An arginine on one strand of the FeoA-like domain-containing protein of a Clostridia ferrous iron transporter is the landmark of this binding site. Beside it, a phenylalanine and nearby leucines form a hydrophobic patch running from the strand to a helix. The binders aimed at it here are nanobodies. None has been made or assayed, so every structure and binding effect is a prediction.

Target sequence: MTLKQGKNNQTYQVLSIKTEQKLERRLEALGLTQGTHITILNNDKKGSLTAKFRGTRFALGKRIADHIEVKEVPCS

Starting nanobody: QLQLVESGGGLVQAGGSLRLSCTASGSGYNMGWFRQGPGKEREFVAVIDSDGTDSYYVDSVKGRFTISRDNAKNTLYLQMNSLKSEDTAVYYCAAIDLTNTGYIYWGKGTRVTVSS

Backbone model:
């Protein structure tokens, strides 16, 4: 699944980022890479979603979120 | 185009303090500090959200560095205390927009040199 499909208040782990190299490098510089945990704070059908990773909220565009492959983080 | 101008870098002895400033020509961005040491890639240091509520630090600077912002002045700060030689780097201000193109606006950088 991609991060664009993420549910509110659910945490995901990044599996891969499939986009052009320049965008991938920008996301890496922010700490958004394979293995990163991301929590969806708000995801509606319009505009950007709000996600928290590395302790900080970001407004993330739906197009960018659709390039981020994730899996749901299971309860331990 | 968004412009970012850093200041406050310089030469300081280990254990000393510096305060970096970054003035932005626009508002509404998450902002952060990155640094690039000699022969290294640019690395994350700290980030603060657009209203200043949430902040986050790389582990190596936790407890020593404090990020803050003054949105009335469109100014980002980094207070650096208990500086170590490994903190020597060019420090970059960043304004982050992940809503459309995923673009990060970078300042020109300010050099911080920590002598032993």
């Amino acid at each position: 699944m991609t991060l664009k499909q993420g549910k509110n208040n659910q945490t995901y782990q990044v599996l891969s980022i499939k986009t052009e190299q320049k965008l991938e490098r920008r996301l890496e510089a922010l700490g958004l890479t394979q293995g990163t945990h991301i929590t969806i704070l708000n995801n509606d059908k319009k505009g950007s979603l709000t996600a928290k990773f590395r302790g900080t909220r970001f407004a993330l565009g739906k197009r960018i979120a659709d390039h981020i492959e994730v899996k749901e983080v299971p309860c331990s | 185009q968004l412009q970012l101008v850093e200041s406050g870098g310089g030469l300081v002895q280990a254990g000393g303090s510096l305060r970096l400033s970054c003035t932005a020509s626009g508002s509404g961005y998450n902002m952060g500090w990155f640094r690039q040491g000699p022969g290294k890639e640019r690395e994350f240091v700290a980030v603060i959200d657009s209203d200043g509520t949430d902040s986050y630090y790389v582990d190596s600077v936790k407890g020593r560095f404090t990020i803050s912002r003054d949105n009335a002045k469109n100014t980002l700060y980094l207070q650096m205390n208990s500086l170590k030689s490994e903190d020597t780097a060019v420090y970059y201000c960043a304004a982050i927009d992940l809503t459309n193109t995923g673009y990060i606006y970078w300042g020109k950088g300010t050099r911080v040199t920590v002598s032993s």

Numbering runs sequentially along each chain, without an antibody scheme. At the start, binder Asp49, Asp51 and Asp54 form salt bridges with that arginine, target Arg57, while binder Ile96 and Leu98 cover target Leu30 and Phe58. Each design is built on the running best, initially this nanobody, and its replacements carry forward only if it comes out ahead.

## Design 1: D51N/L98Y

D51N/L98Y comes out behind in the prediction. Binder position 51 gives up the charge it paired with target Arg57, and position 98 brings a polar hydroxyl to where leucine lay against target Leu30, Phe58 and Leu60. Either could be costly, but the variant has no reliable modelled pose, so its contacts are unknown.

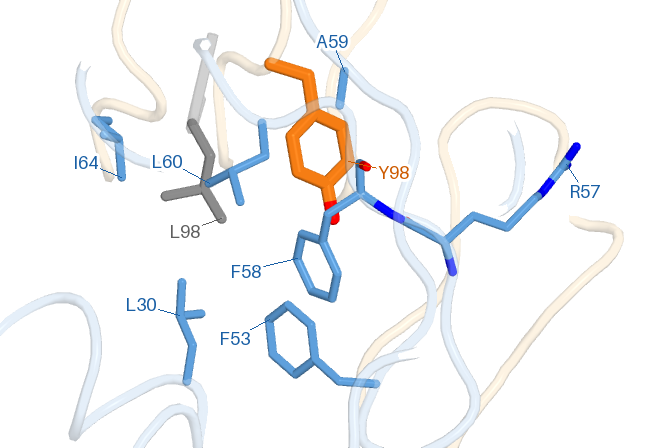
L98Y laid onto the earlier pose, with the old side chain gray, the new one orange and target residues including Leu30, Phe58 and Leu60 blue. The close-ups each come from a single predicted structure, whose polar contacts are dashed; the discussion ignores those that don't recur across predictions.

## Design 2: N30D/D51S

N30D/D51S is a predicted loss. Binder Asn30 hydrogen bonds to the backbone of target Arg57 and rests on target Phe58. Aspartate lacks asparagine's hydrogen bond donor, and serine cannot keep binder Asp51's salt bridge. With the new pose uncertain, both explanations are inferences.

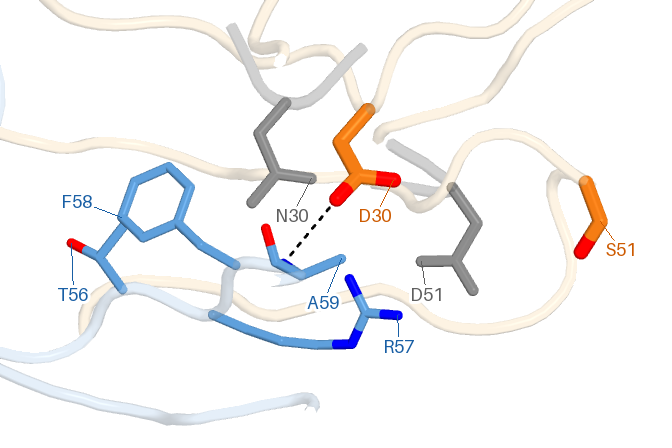
N30D/D51S beside target Arg57 and Phe58.

## Design 3: N30Y/G102F

N30Y/G102F is expected to hurt. Large rings replace the binder's Asn30 amide and its Gly102, which only grazes target Leu23, Arg26 and Ile64. Crowding or lost loop flexibility is plausible, though the variant cannot be placed with confidence.

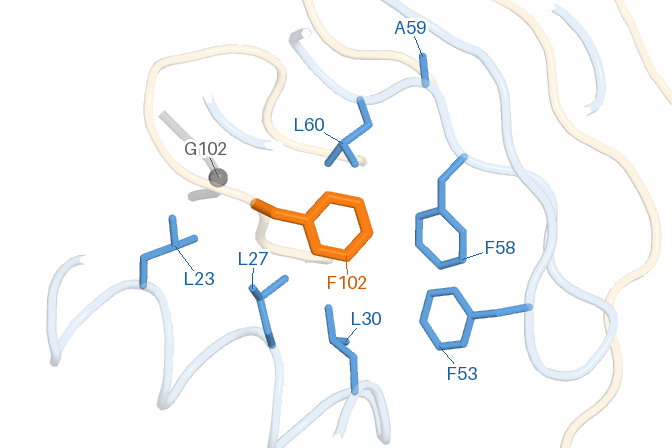
G102F with target Leu23, Leu27, Leu30 and Phe58.

## Design 4: D49E/N100V

The prediction puts D49E/N100V behind. Glutamate keeps the charge that binder Asp49 offers target Arg57 but carries it farther out, which may spoil the geometry. Binder Asn100 only brushes target Ile64. No dependable pose shows what either replacement does.

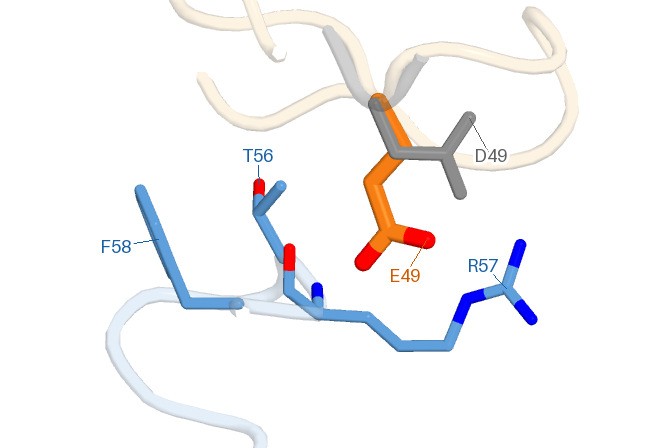
D49E overlaid on the earlier pose, near target Thr56, Arg57 and Phe58.

## Design 5: L98W/N100F

L98W/N100F brings a predicted loss. Binder Leu98 sits on the hydrophobic patch while its backbone hydrogen bonds to that of target Gly61. Tryptophan may be too bulky to preserve this arrangement, but the pose is unresolved and binder Phe100 could also be responsible.

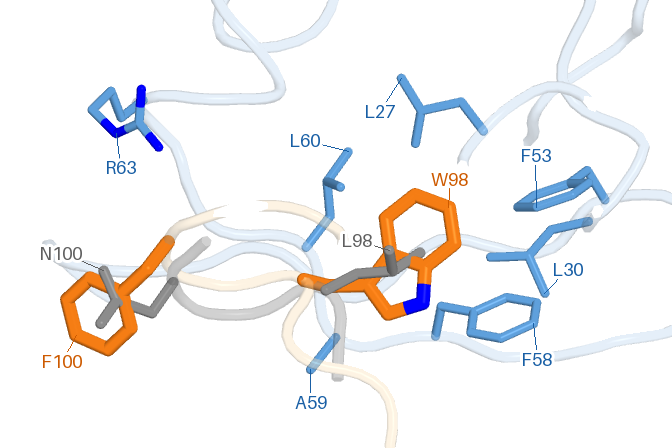
L98W/N100F with target Leu30, Phe58, Leu60 and Arg63.

## Design 6: D54I/Y56H

D54I/Y56H falls behind in the prediction. Isoleucine removes binder Asp54's salt bridge to target Arg57, and histidine shrinks the ring that lay against target Arg54 and Gly55. Where the new side chains settle is unclear.

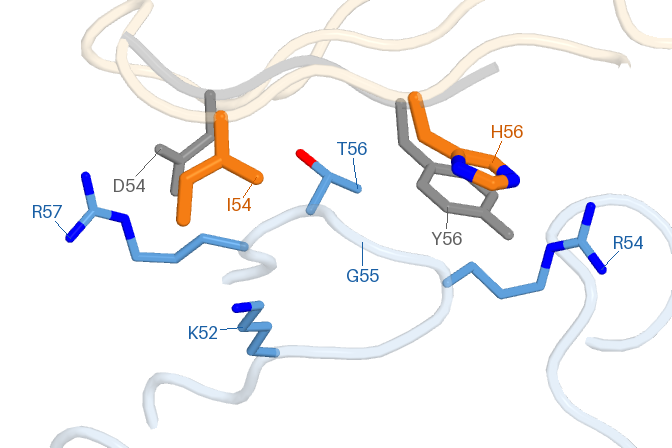
D54I/Y56H near target Lys52, Arg54 and Arg57.

## Design 7: V47N/D54K

V47N/D54K is expected to hurt binding. A polar amide replaces binder Val47, which touches target Thr56, and lysine reverses a charge that faced target Arg57. Repulsion is a reasonable guess, without a trustworthy pose to check it.

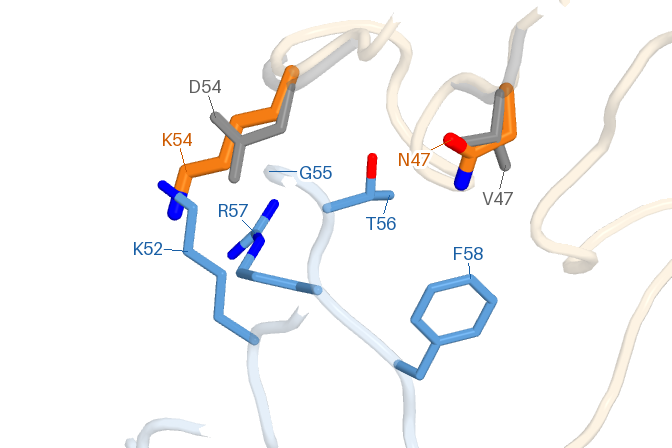
V47N/D54K overlaid on the earlier pose, by target Lys52, Thr56 and Arg57.

## Design 8: N30D/S55T

For N30D/S55T, the result is a predicted loss. Binder Ser55 scarcely reaches target Gly55 and Thr56, so suspicion falls on losing binder Asn30's hydrogen bond to the target backbone. The pose is doubtful, however, and neither replacement is tried alone.

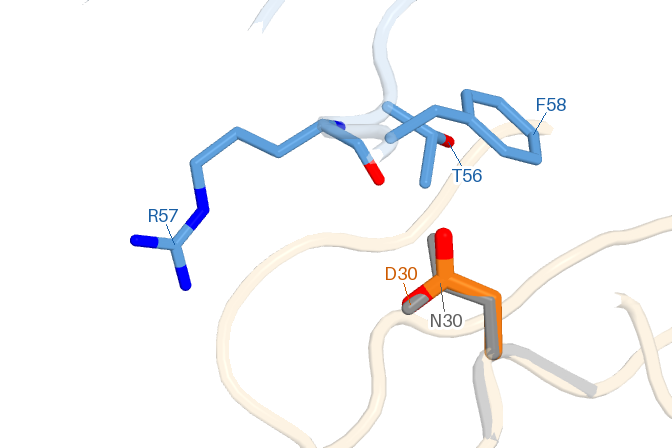
N30D set on the earlier pose, beside target Arg57 and Phe58.

## Design 9: N30E/T99D

N30E/T99D comes out behind in the prediction. Acids replace binder Asn30 and Thr99, which meet the target strand from Arg57 to Ala59. Their contacts cannot be assigned, but the result suggests that extra negative charge is not enough, even near an arginine.

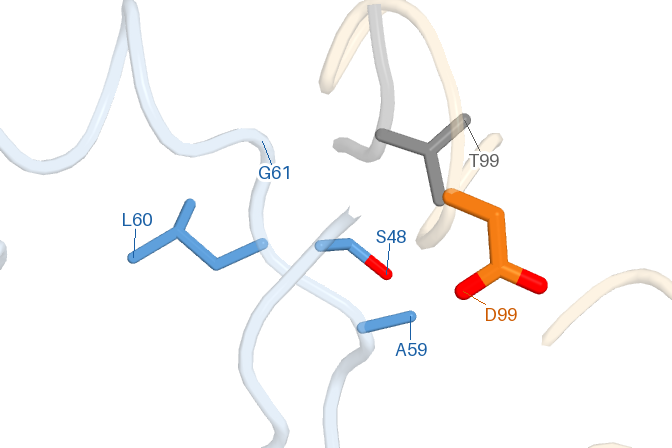
T99D set on the earlier pose, near target Ser48, Ala59 and Gly61.

## Design 10: T99D/I104L

A loss is predicted for T99D/I104L. Aspartate puts a charge where binder Thr99 touched target Ala59, while leucine shifts the branching of a side chain that fitted against target Arg26 and Leu30. The modelled complex is too uncertain to separate these effects.

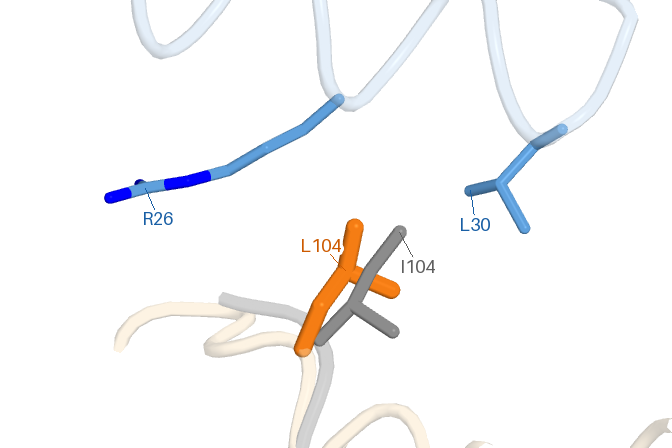
I104L overlaid on the earlier pose, with target Arg26 and Leu30.

## Design 11: N30I/Y56F

N30I/Y56F is expected to hurt. The binder loses the amide that bonds to target Arg57's backbone and the hydroxyl of the ring beside target Arg54. No firm pose emerges, but every design that replaces binder Asn30 trails, hinting that its amide matters.

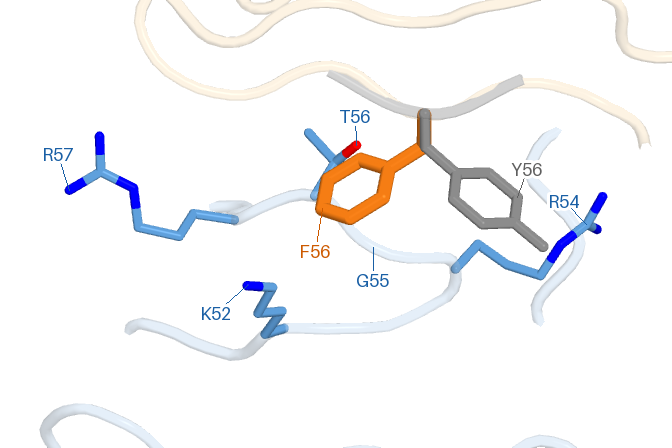
Y56F laid onto the earlier pose, near target Arg54 and Gly55.

## Design 12: S50W/Y56D

S50W/Y56D comes out far ahead in the prediction and becomes the running best. Binder Ser50 had no steady contact, whereas Trp50 lies against target Arg57 and Phe58. A broad indole suits both an arginine's flat face and an aromatic neighbour.

Binder Asp56 keeps tyrosine's contacts with target Arg54 and Gly55. Nearby, binder Asp54 gains a salt bridge to target Lys52 and contact with target Thr56, and binder Asp49 nestles against Arg57. The tryptophan's new surface is an attractive explanation, although the credit belongs to the pair.

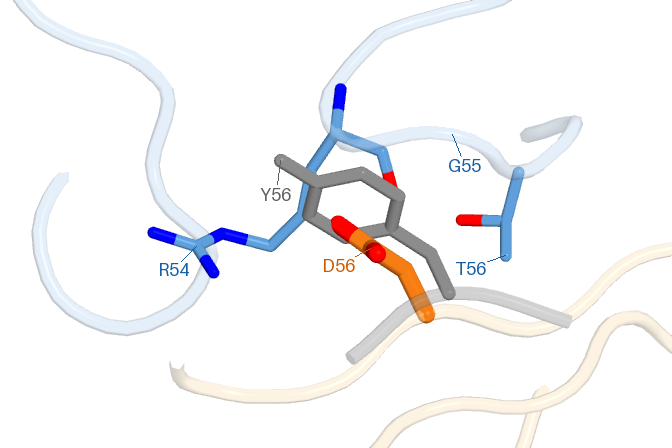
Y56D with target Arg54, Gly55 and Thr56.

## Design 13: N100Y/I104E

N100Y/I104E is a large predicted loss against the new running best. Glutamate might in principle pair with target Arg26, but it sacrifices binder Ile104's nonpolar contact in that region. Tyrosine adds bulk at binder position 100, previously just within reach of target Ile64. Neither can be positioned reliably.

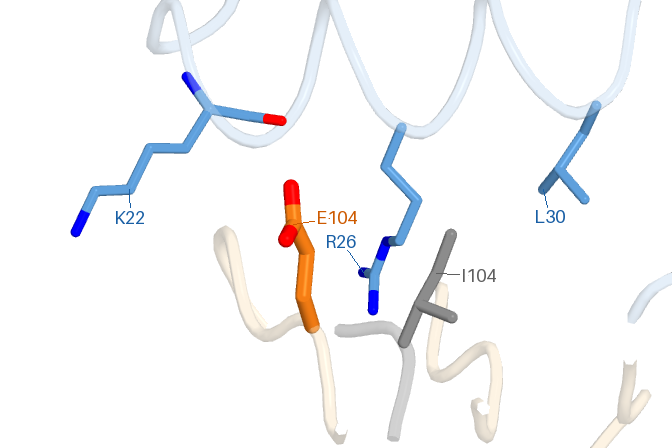
I104E near target Lys22, Arg26 and Leu30.

## Design 14: S55T/D56R

S55T/D56R is a predicted gain, and both replacements carry forward. Where binder Asp56 simply rested on target Arg54 and Gly55, Arg56 hydrogen bonds to the backbones of target Leu30 and Arg54 and lies along the latter. Its reach and hydrogen bond donors may outweigh the nearby like charge.

Binder Thr55 stays as marginal as serine was. Binder Phe44 loses its packing against target Arg54, as does binder Asp49 against target Arg57.

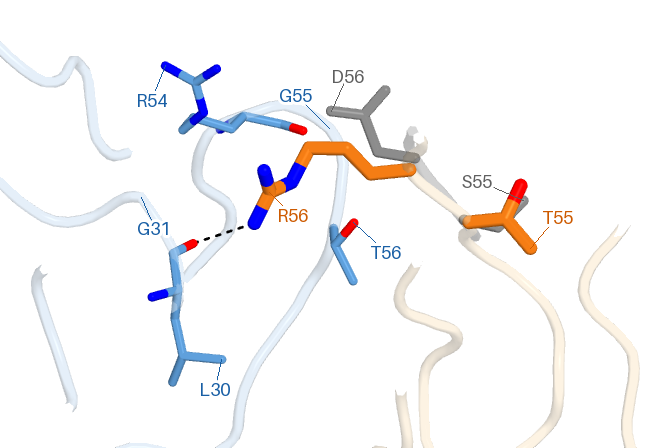
S55T/D56R with target Leu30, Gly31, Arg54 and Gly55.

## Design 15: D51Y/T101L

D51Y/T101L lands far behind in the prediction. Tyrosine cannot maintain binder Asp51's salt bridge to target Arg57, while leucine replaces binder Thr101, which only skims target Leu23 and Ile64. The missing charge seems the likelier cause, though the pose is unsettled.

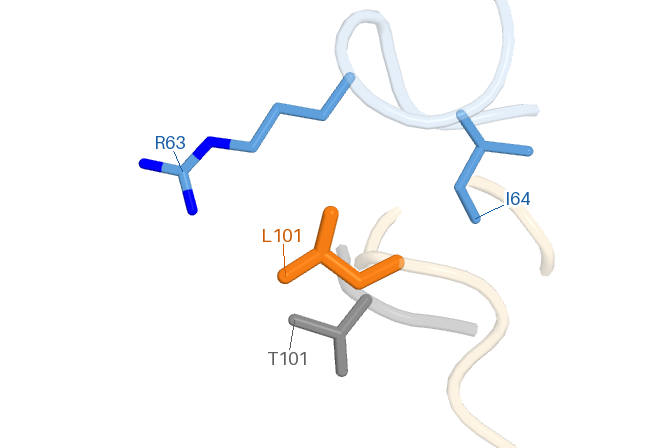
T101L beside target Arg63 and Ile64.

## Design 16: D49T/R56K

D49T/R56K is expected to hurt badly. Threonine removes binder Asp49's charge from beside target Arg57. Lysine stays positive but lacks the forked tip that probably lets binder Arg56 span the backbones of target Leu30 and Arg54. There is no credible pose to confirm either idea.

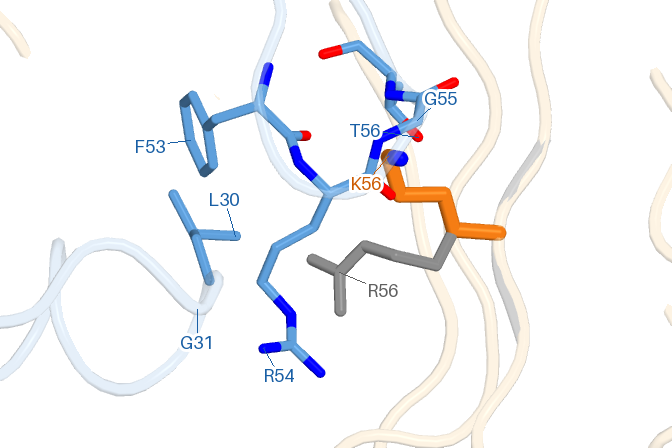
R56K overlaid on the earlier pose, near target Leu30, Gly31 and Arg54.

## Design 17: D49Q/Y103E

A large loss is predicted for D49Q/Y103E. Binder Gln49 trades the salt bridge with target Arg57 for a hydrogen bond to its backbone and contact with target Thr56 and Arg57. Binder Glu103 forms a salt bridge with target Arg26, where tyrosine had packed, and binder Thr53 gains a hydrogen bond to Arg57.

Meanwhile, binder Trp50 leaves target Phe58, and binder Asp54 loses target Lys52 and Thr56. The new polar contacts apparently do not repay that disruption.

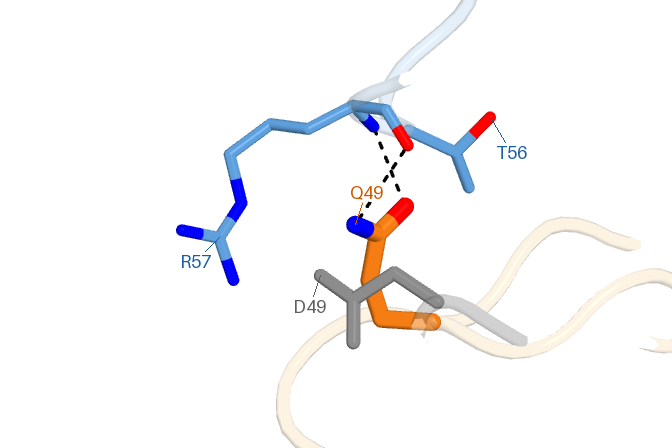
D49Q with target Thr56 and Arg57.

## Design 18: T55L/R56N

T55L/R56N comes out behind in the prediction. Binder Asn56 keeps the hydrogen bond to target Arg54's backbone and touches target Gly55, but the bond to target Leu30 disappears, probably because asparagine is shorter. Binder Leu55, like threonine, hardly meets the target.

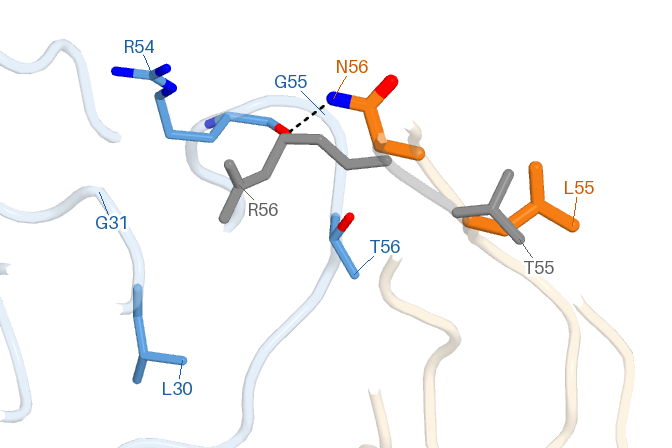
T55L/R56N near target Leu30, Arg54 and Gly55.

## Design 19: T55S/L98F

T55S/L98F is expected to help and becomes the running best. Binder Phe98 retains leucine's contacts with target Leu27, Leu30, Phe58 and Leu60, keeps the backbone bond to target Gly61, and also reaches target Arg26. Binder Val47 gains contact with target Leu30, while the restored binder Ser55 remains peripheral.

Phenylalanine may fill the patch without tyrosine's hydroxyl or tryptophan's bulk, although each ring comes with a different second replacement.

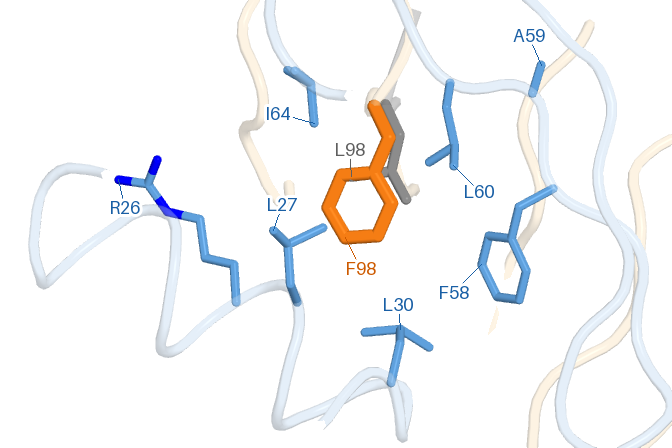
L98F among target Arg26, Leu27, Leu30, Phe58 and Leu60.

## What the predictions favor

Design 19 is the overall best, far ahead of the start in the prediction and with a confidently modelled interface. It differs from the start by S50W/Y56R/L98F.

Final sequence: QLQLVESGGGLVQAGGSLRLSCTASGSGYNMGWFRQGPGKEREFVAVIDWDGTDSRYVDSVKGRFTISRDNAKNTLYLQMNSLKSEDTAVYYCAAIDFTNTGYIYWGKGTRVTVSS

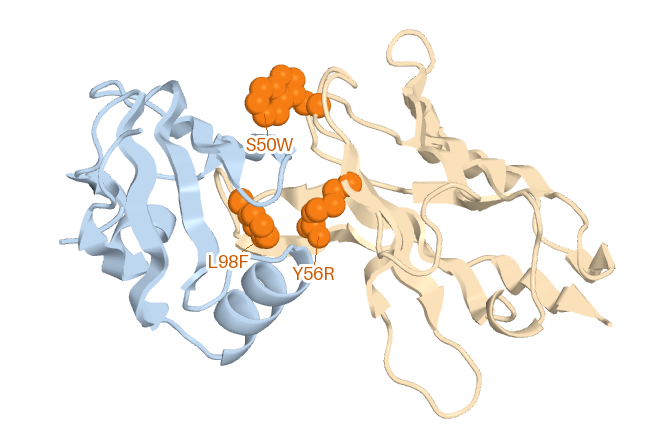
The whole final complex, with the target pale blue, the binder pale orange and the side chains of S50W/Y56R/L98F as orange spheres.

Around target Arg57, the predictions favor short acids at binder positions 49 and 51, asparagine at 30 for the backbone hydrogen bond, and tryptophan at 50 to cover both the arginine and target Phe58. Binder Asp54 pairs with target Lys52. At binder position 56, the preference is for arginine, a long donor that reaches the backbone of target Leu30.

On the hydrophobic patch, they favor phenylalanine at binder position 98, supported by Val47 and Ile96, with binder Tyr103 and Ile104 against target Arg26. They disfavor designs that alter the aspartates or Asn30, put acids at binder positions 99, 103 or 104, or add bulk at 100 to 102. Because the replacements come in pairs, these preferences are firmer for the combinations than for any single side chain.